Researcher: The target is the plasmid stabilization protein ParE, from Pseudomonadaceae.

Target sequence: MKYRISAEARQDLADILVYSAQHFGSAARKRYQSLLVSSFNLIAAEPYGPVSLPRDELQEGLRSLYLAHAQRGIPSEQRVGQPRHVVFYRIAADDVIEIVRLLHDLMEPKEHLASPQ

Starting minibinder: MKKLRFGVAVGGYKMIILIAESEEEYRIAKELLRDFARQNGGDPDEVVFEEAESEEEVERIAERVFEEYLRRRRR

This is the structural model for those sequences.
């Protein structure tokens, strides 16, 4: 299984982790980073699983997964207190996972997802 | 000339590529990729960090890294 991170998602990752380090310290940033990696692993394990939501209304084939769902296997001392981001992804041909965006749950996705072109 | 800095992590028969456009992005990518390898039973010291002239070259280098990883695991 291969992951492809879009240019926008790379910026989203950086923005999230920089913000976390600046406002909550390096330990909090490391916990959020581990949660993000855990979410990628959950997507690879169950790309169409019960916590994955189809978002075809935004883009054909798009799916979303709340970061909070990736915390359930993490020891409570290592958890992010209130994870507020959603991973938007699609499954491309031959088991490639494309991470499209990482948006805060208060953002309107239509305003932050580029037209498919 | 401005080259693309990137990293590739492998583990658990998975691969992830991160391209960095700033020093801060590169620092974050290094830590994230090591964590990816660690979480997937890979070796964080085997994460590859290179430069390329294009995204196409990034993908070619990453595919080579992944193929070597798979070859070692089938041995």
């Amino acid at each position: 299984m291969k992951y492809r991170i879009s240019a926008e998602a790379r910026q989203d990752l950086a923005d999230i982790l920089v913000y976390s380090a600046q406002h909550f310290g390096s330990a909090a940033r490391k916990r959020y980073q581990s949660l993000l990696v855990s979410s990628f692993n959950l997507i690879a394990a169950e790309p169409y699983g019960p916590v994955s939501l189809p978002r075809d209304e935004l883009q054909e084939g798009l799916r979303s997964l709340y970061l909070a769902h990736a915390q359930r296997g993490i020891p409570s001392e290592q958890r992010v207190g209130q994870p507020r981001h959603v991973v938007f992804y699609r499954i491309a041909a031959d088991d490639v996972i494309e991470i499209v965006r990482l948006l805060h749950d208060l953002m309107e996705p239509k305003e932050h997802l580029a037209s498919p072109q | 000339m401005k080259k693309l800095r990137f990293g590739v992590a492998v583990g658990g028969y998975k691969m992830i590529i991160l391209i960095a456009e700033s020093e801060e992005e590169y620092r974050i990518a290094k830590e994230l990729l090591r964590d990816f390898a660690r979480q997937n039973g890979g070796d964080p010291d085997e994460v590859v960090f290179e430069e390329a002239e294009s995204e196409e070259e990034v993908e070619r280098i990453a595919e080579r890294v992944f193929e070597e990883y798979l070859r070692r695991r089938r041995r």

Modeller: All structures and outcomes here are computed predictions, plausible but not verified by measurement.

Researcher: The binder's Lys14 only grazes target Met1, Tyr3, Asn41 and Ala44. What does Lys14 to Gly do?

Modeller: It is predicted to weaken binding, and no reliable bound arrangement emerges. Glycine's flexibility may unsettle the binder's second strand, where this residue sits.

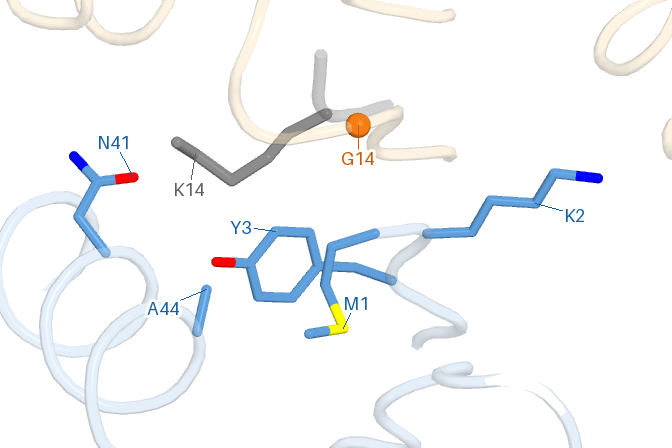
Lys14 to Gly overlaid on the earlier pose, with the old side chain gray, the new residue orange, and target Met1, Lys2, Tyr3, Asn41 and Ala44 blue. In every panel, a dashed line is a polar contact in that particular model; a bond that most other predictions lack is treated as absent in the text.

Researcher: What about Asn40 to Met with Glu59 to Tyr?

Modeller: Asn40 hydrogen-bonds to target Asn41, and Glu59 forms a salt bridge with target Arg4. Predicted binding is reduced, and the binder's placement becomes uncertain. Losing either polar pairing could be responsible.

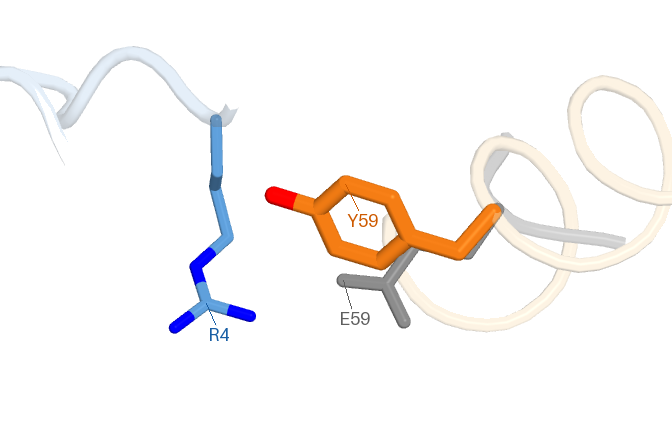
Glu59 to Tyr, with target Arg4.

Researcher: In the binder's first helix, Leu32 rests against target Leu13, Gln33 and Val37. How does Leu32 to Met fare?

Modeller: Predicted binding is essentially unchanged, so leucine stays. Methionine trades target Val37 for Leu17, apparently an even exchange of hydrophobic contacts.

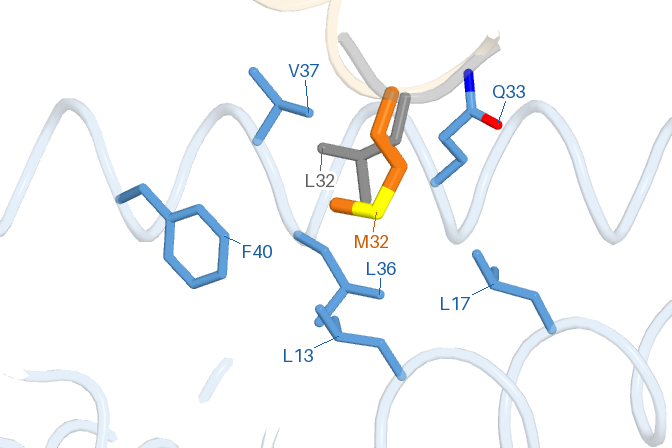
Leu32 to Met, with target Leu13, Leu17, Gln33 and Val37.

Researcher: And Glu55 to Arg, in the second helix?

Modeller: Glu55 has no consistent target contact. The edit is predicted to weaken binding, leaving no dependable pose. The contacts don't explain this, though added positive charge might repel the target's arginines.

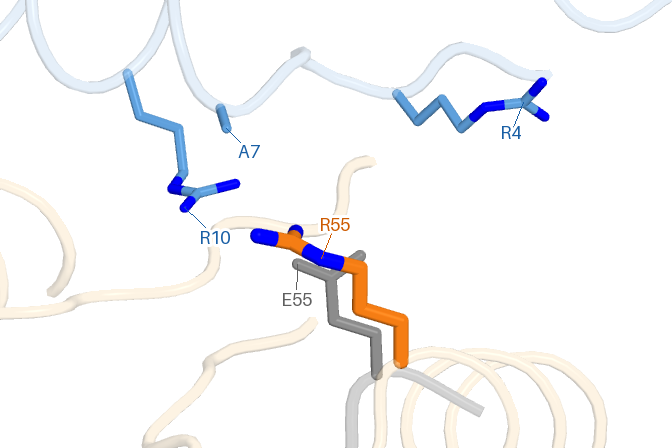
Glu55 to Arg, with target Arg4, Ala7 and Arg10.

Researcher: What happens with Ile16 to Val plus Gln39 to Phe?

Modeller: Ile16 lies against target Tyr3 and Phe40, while Gln39 touches target Val37 and hydrogen-bonds to Asn41 and the Ser34 backbone. Predicted binding is reduced, with no clear docking position. Valine offers less hydrophobic surface and phenylalanine cannot make those hydrogen bonds, so either may contribute.

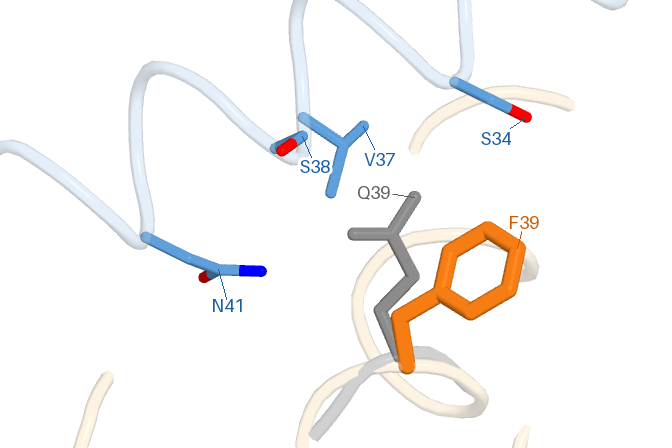
Gln39 to Phe overlaid on the earlier pose, with target Ser34, Val37 and Asn41.

Researcher: How about Glu21 to Trp with Gln39 to Leu?

Modeller: Glu21, in a loop, forms a salt bridge with target Arg10, and Gln39 bonds to target Ser34 and Asn41. The pair is predicted to weaken binding, and the complex is poorly defined. Both sites plausibly need polar partners.

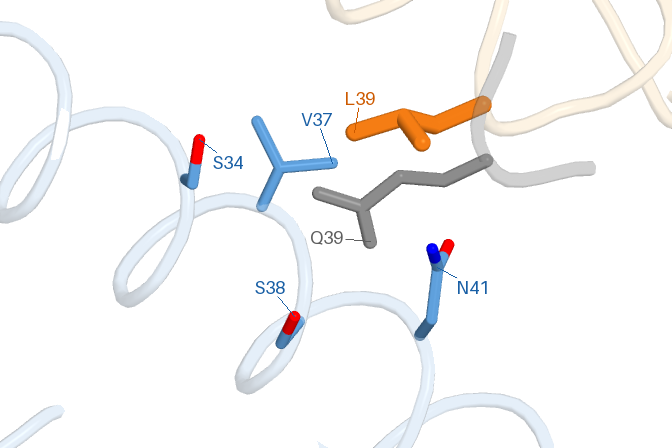
Gln39 to Leu, with target Ser34, Val37 and Asn41.

Researcher: What does Asn40 to Phe do alone, replacing a hydrogen-bond partner of target Asn41?

Modeller: Predicted binding is reduced, without a trustworthy pose. Together with the earlier methionine variant, this suggests that the position suits a small polar side chain.

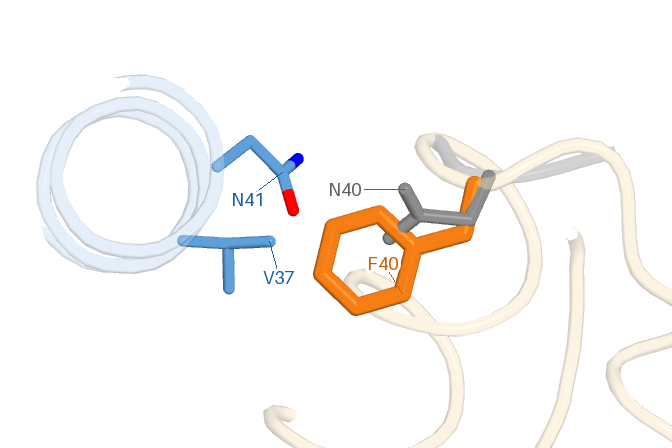
Asn40 to Phe overlaid on the earlier pose, with target Val37 and Asn41.

Researcher: And Leu18 to Ile with Leu32 to Tyr?

Modeller: Leu18 touches target Ile5, and Leu32 meets target Leu13, Gln33 and Val37. These edits are predicted to weaken binding, leaving the new contacts unresolved. Burying tyrosine's hydroxyl could be costly, or isoleucine's branching may fit poorly.

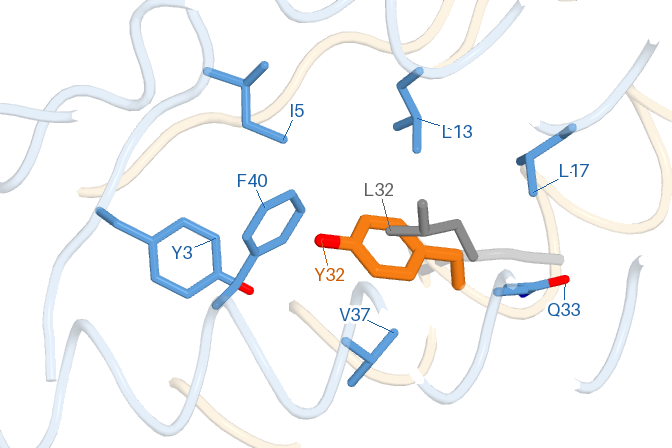
Leu32 to Tyr, with target Leu13, Gln33, Val37 and Phe40.

Researcher: What about Asp35 to Glu with Gln39 to Glu? Both original residues hydrogen-bond to target Ser34.

Modeller: Predicted binding is reduced, and the start remains the running best. No convincing pose forms, perhaps because glutamate cannot donate hydrogen bonds as glutamine does, or because position 35 gains length.

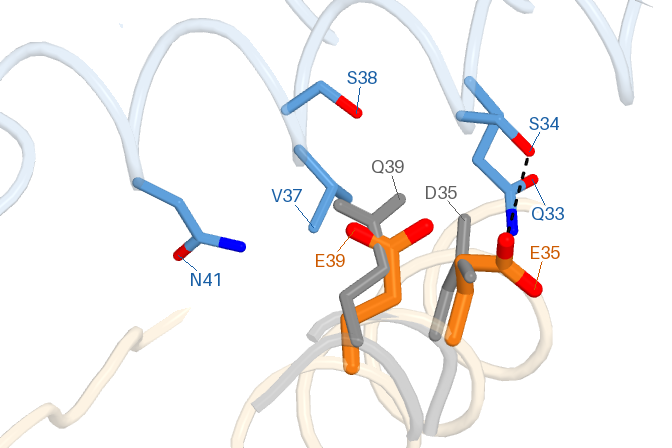
Gln39 to Glu and Asp35 to Glu, with target Ser34, Val37 and Asn41.

Researcher: How does Tyr13 to Asp with Leu32 to Phe fare?

Modeller: Tyr13, in a loop, brushes target Met1, and Leu32 meets target Leu13, Gln33 and Val37. Predicted binding is improved, and both edits enter the running best. Asp13 makes a backbone hydrogen bond with target Met1, while Phe32 contacts target Leu13, Leu36, Val37 and Phe40. Binder Gln39 also takes over Asp35's hydrogen bond to target Ser34. The ring probably fills the hydrophobic patch better, though either edit could supply the gain.

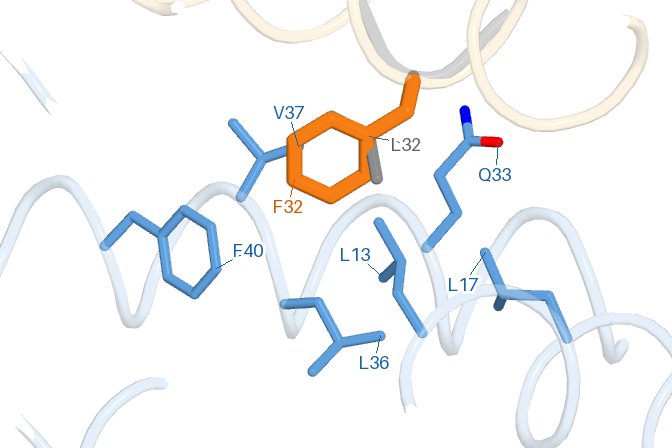
Leu32 to Phe, with target Leu13, Leu36, Val37 and Phe40.

Researcher: What happens with Lys14 to Ala plus Ile28 to Leu?

Modeller: Lys14 now leans on target Met1 and Tyr3, and Ile28 on target Ala14, Leu17 and Val18. The combination is predicted to weaken binding. Alanine scarcely reaches its neighbours, and Leu28 exchanges target Ala14 for Arg29, so packing may suffer at either site.

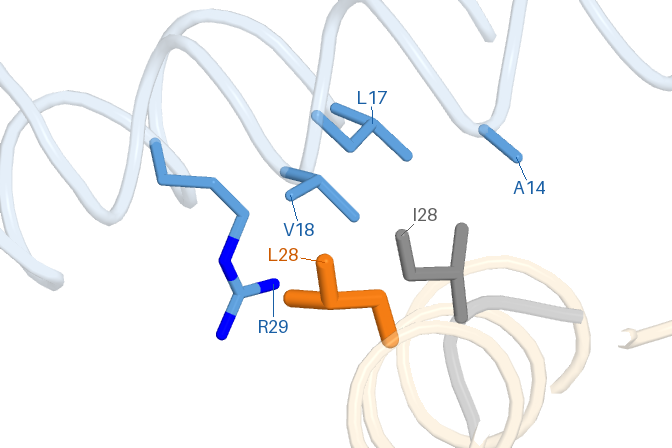
Ile28 to Leu, with target Ala14, Leu17, Val18 and Arg29.

Researcher: In the binder's second helix, Glu63 forms a salt bridge with target Lys2. What does Glu63 to Gln do?

Modeller: It is predicted to strengthen binding and is carried forward. Gln63 hydrogen-bonds to the same lysine. The contacts alone don't explain the gain, though a neutral amide may shed water more easily.

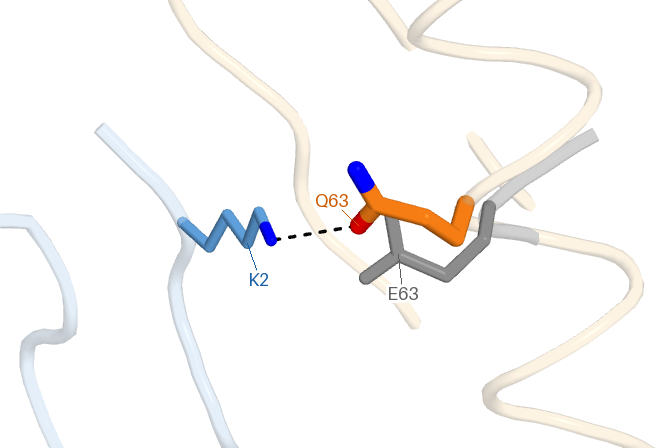
Glu63 to Gln, with target Lys2.

Researcher: And Leu18 to Trp with Arg75 to Gln?

Modeller: Leu18 now touches target Ile5 and Leu13, while the terminal Arg75 has no lasting target contact. Predicted binding is improved, making this variant the running best. Trp18 keeps both contacts and adds target Arg10, although binder Phe32 loses target Leu13 and Leu36. Gln75 gains no steady partner, so the broad indole ring is the likelier cause, but the edits are not separated.

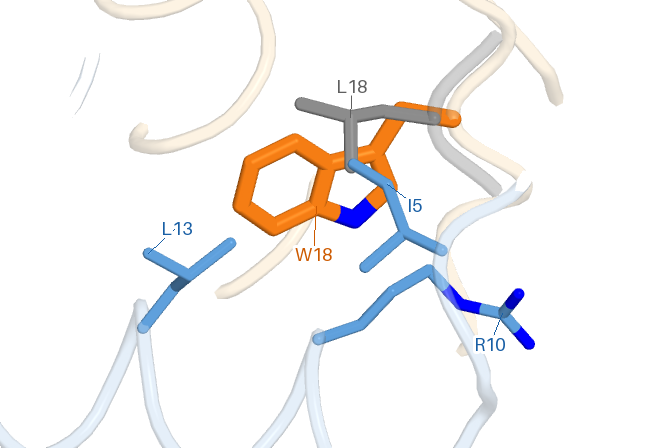
Leu18 to Trp, with target Ile5, Arg10 and Leu13.

Researcher: How about Lys14 to Ala with Phe32 to Met?

Modeller: Lys14 now lies on target Tyr3 and hydrogen-bonds to Asn41, and Phe32 contacts target Gln33, Val37 and Phe40. Predicted binding is sharply reduced. Alanine loses the hydrogen bond, and Met32 shifts from target Val37 and Phe40 to Leu13 and Leu17. Both losses may matter.

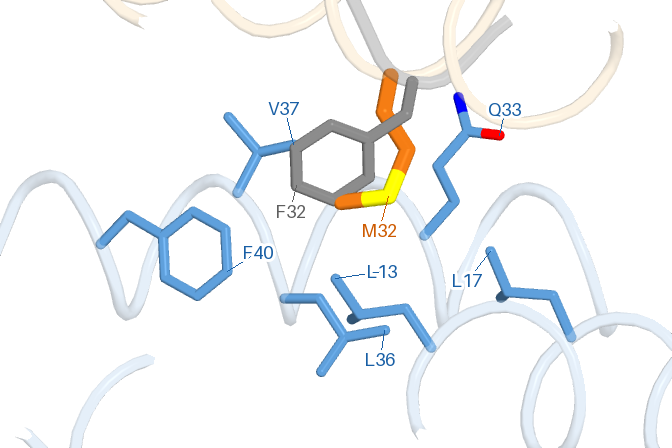
Phe32 to Met, with target Leu13, Leu17, Val37 and Phe40.

Researcher: What about Asp13 to Leu with Ile19 to Leu? The originals make backbone hydrogen bonds to target Met1 and Arg10, respectively.

Modeller: The pair is predicted to weaken binding. Both bonds persist, but binder Lys14 loses its bond to target Asn41, which suggests an indirect effect on the strand.

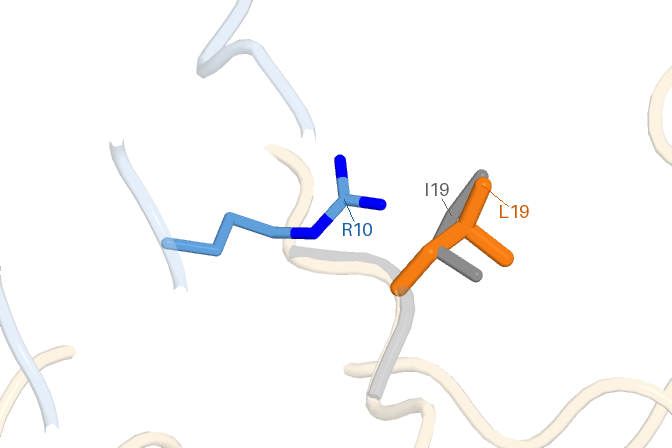
Ile19 to Leu, with target Arg10.

Researcher: How does Gln39 to Phe fare alone?

Modeller: Gln39 hydrogen-bonds to target Ser34 and Asn41 and touches Val37. Predicted binding is reduced. The ring sits against target Ser34 and Val37 without those bonds, the likely cost. Binder Lys14, Trp18 and Asp35 also lose contacts with target Asn41, Ile5 and Val37, respectively.

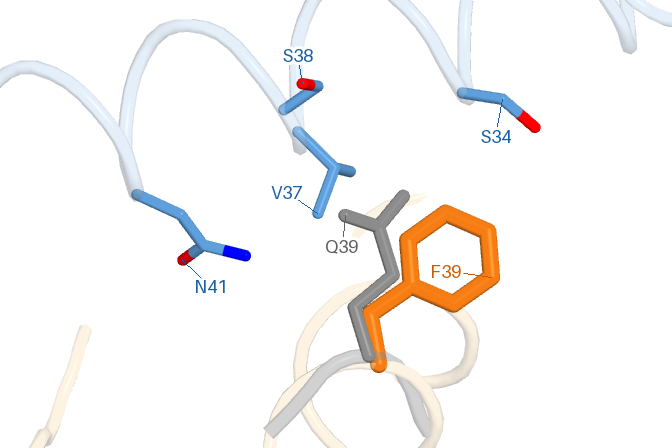
Gln39 to Phe, with target Ser34, Val37 and Asn41.

Researcher: And Lys14 to Leu with Ile19 to Trp?

Modeller: Lys14 engages target Tyr3 and Asn41, and Ile19 has its backbone bond to target Arg10. These edits are predicted to weaken binding. Leu14 contacts target Met1, Tyr3 and Ala44, and Trp19 keeps the bond while adding packing against that arginine. The extra packing may not repay the lost hydrogen bond to target Asn41.

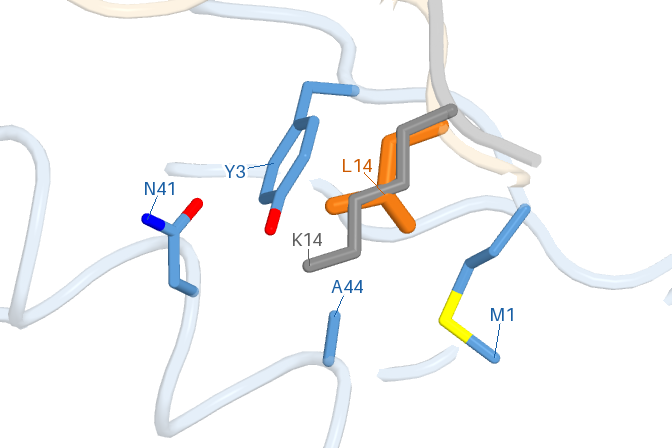
Lys14 to Leu, with target Met1, Tyr3, Asn41 and Ala44.

Researcher: What happens with Met15 to Leu plus Gln39 to Thr?

Modeller: Met15 pairs its backbone with target Met1 and Tyr3 and touches Lys2, while Gln39 bridges target Ser34 and Asn41. Predicted binding is greatly reduced. Leu15 preserves its contacts, but Thr39 keeps only target Val37, probably being too short to bridge. Binder Lys14 also loses target Asn41, and binder Phe36 loses target Val37.

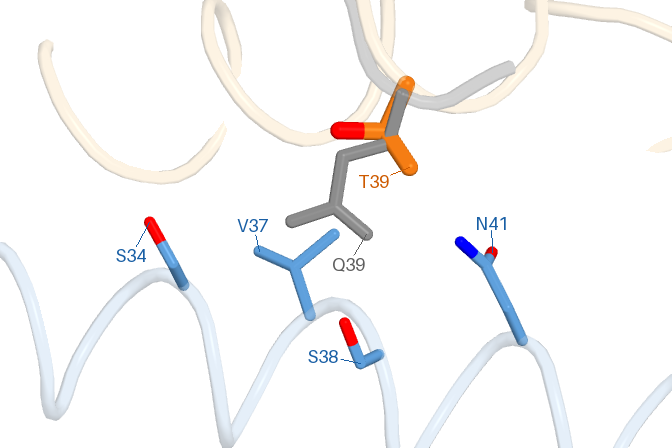
Gln39 to Thr, with target Ser34, Val37 and Asn41.

Researcher: How about Phe32 to His with Phe36 to Val?

Modeller: Between them, these rings cover target Tyr3, Gln33, Val37 and Phe40. Replacing them is predicted to weaken binding severely, and the binder cannot be placed reliably. A polar ring and a smaller side chain likely leave this hydrophobic surface poorly covered.

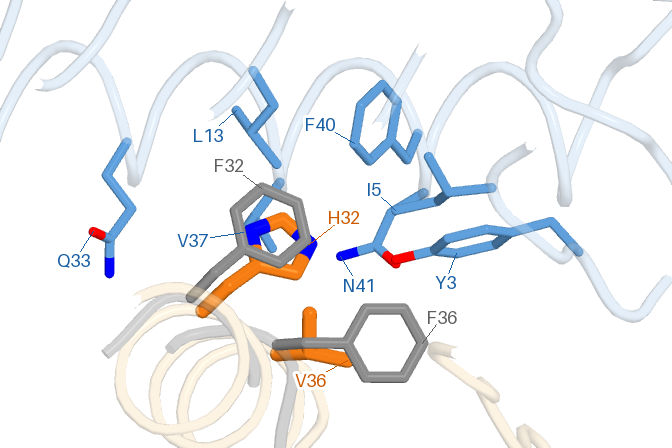
Phe32 to His and Phe36 to Val, with target Tyr3, Gln33, Val37 and Phe40.

Researcher: Which design is best overall?

Modeller: The one carrying Tyr13 to Asp, Leu18 to Trp, Leu32 to Phe, Glu63 to Gln and Arg75 to Gln. Its predicted binding is greatly improved over the start, and its interface is modelled with confidence.

Final sequence: MKKLRFGVAVGGDKMIIWIAESEEEYRIAKEFLRDFARQNGGDPDEVVFEEAESEEEVERIAQRVFEEYLRRRRQ

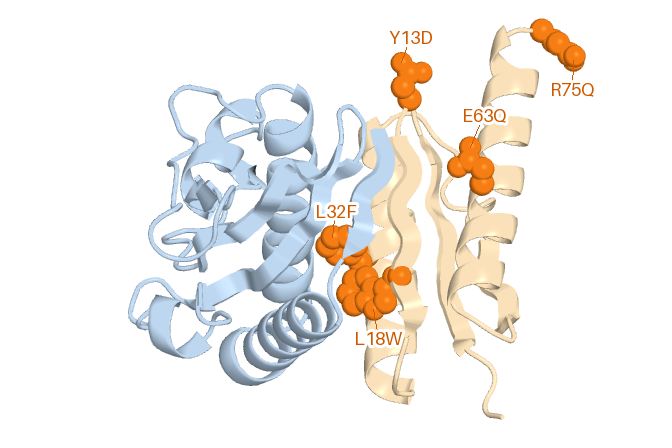
The final complex, with the target pale blue, the binder pale orange and side chains that differ from the start as orange spheres.

Researcher: What does this target want from a binder?

Modeller: The predictions favor backbone pairing from binder positions 13 and 15 to target Met1 and Tyr3, beside a hydrophobic core. There, binder Ile16 and the aromatic Trp18, Phe32 and Phe36 cover target Tyr3, Ile5, Leu13, Val37 and Phe40, while binder Ile28 meets target Ala14, Leu17 and Val18.

Around that core they favor polar side chains: binder Lys14, Gln39 and Asn40 for target Asn41, with the glutamine also reaching target Ser34. Binder glutamates at 21, 25, 31 and 59 pair with target arginines, though position 63 does better with neutral glutamine. The predictions argue against hydrophobic replacements at binder positions 39 and 40 and against trimming Lys14. Less certainly, since those edits come in pairs, they also disfavor a short or acidic residue at 39 and smaller or more polar residues in the core.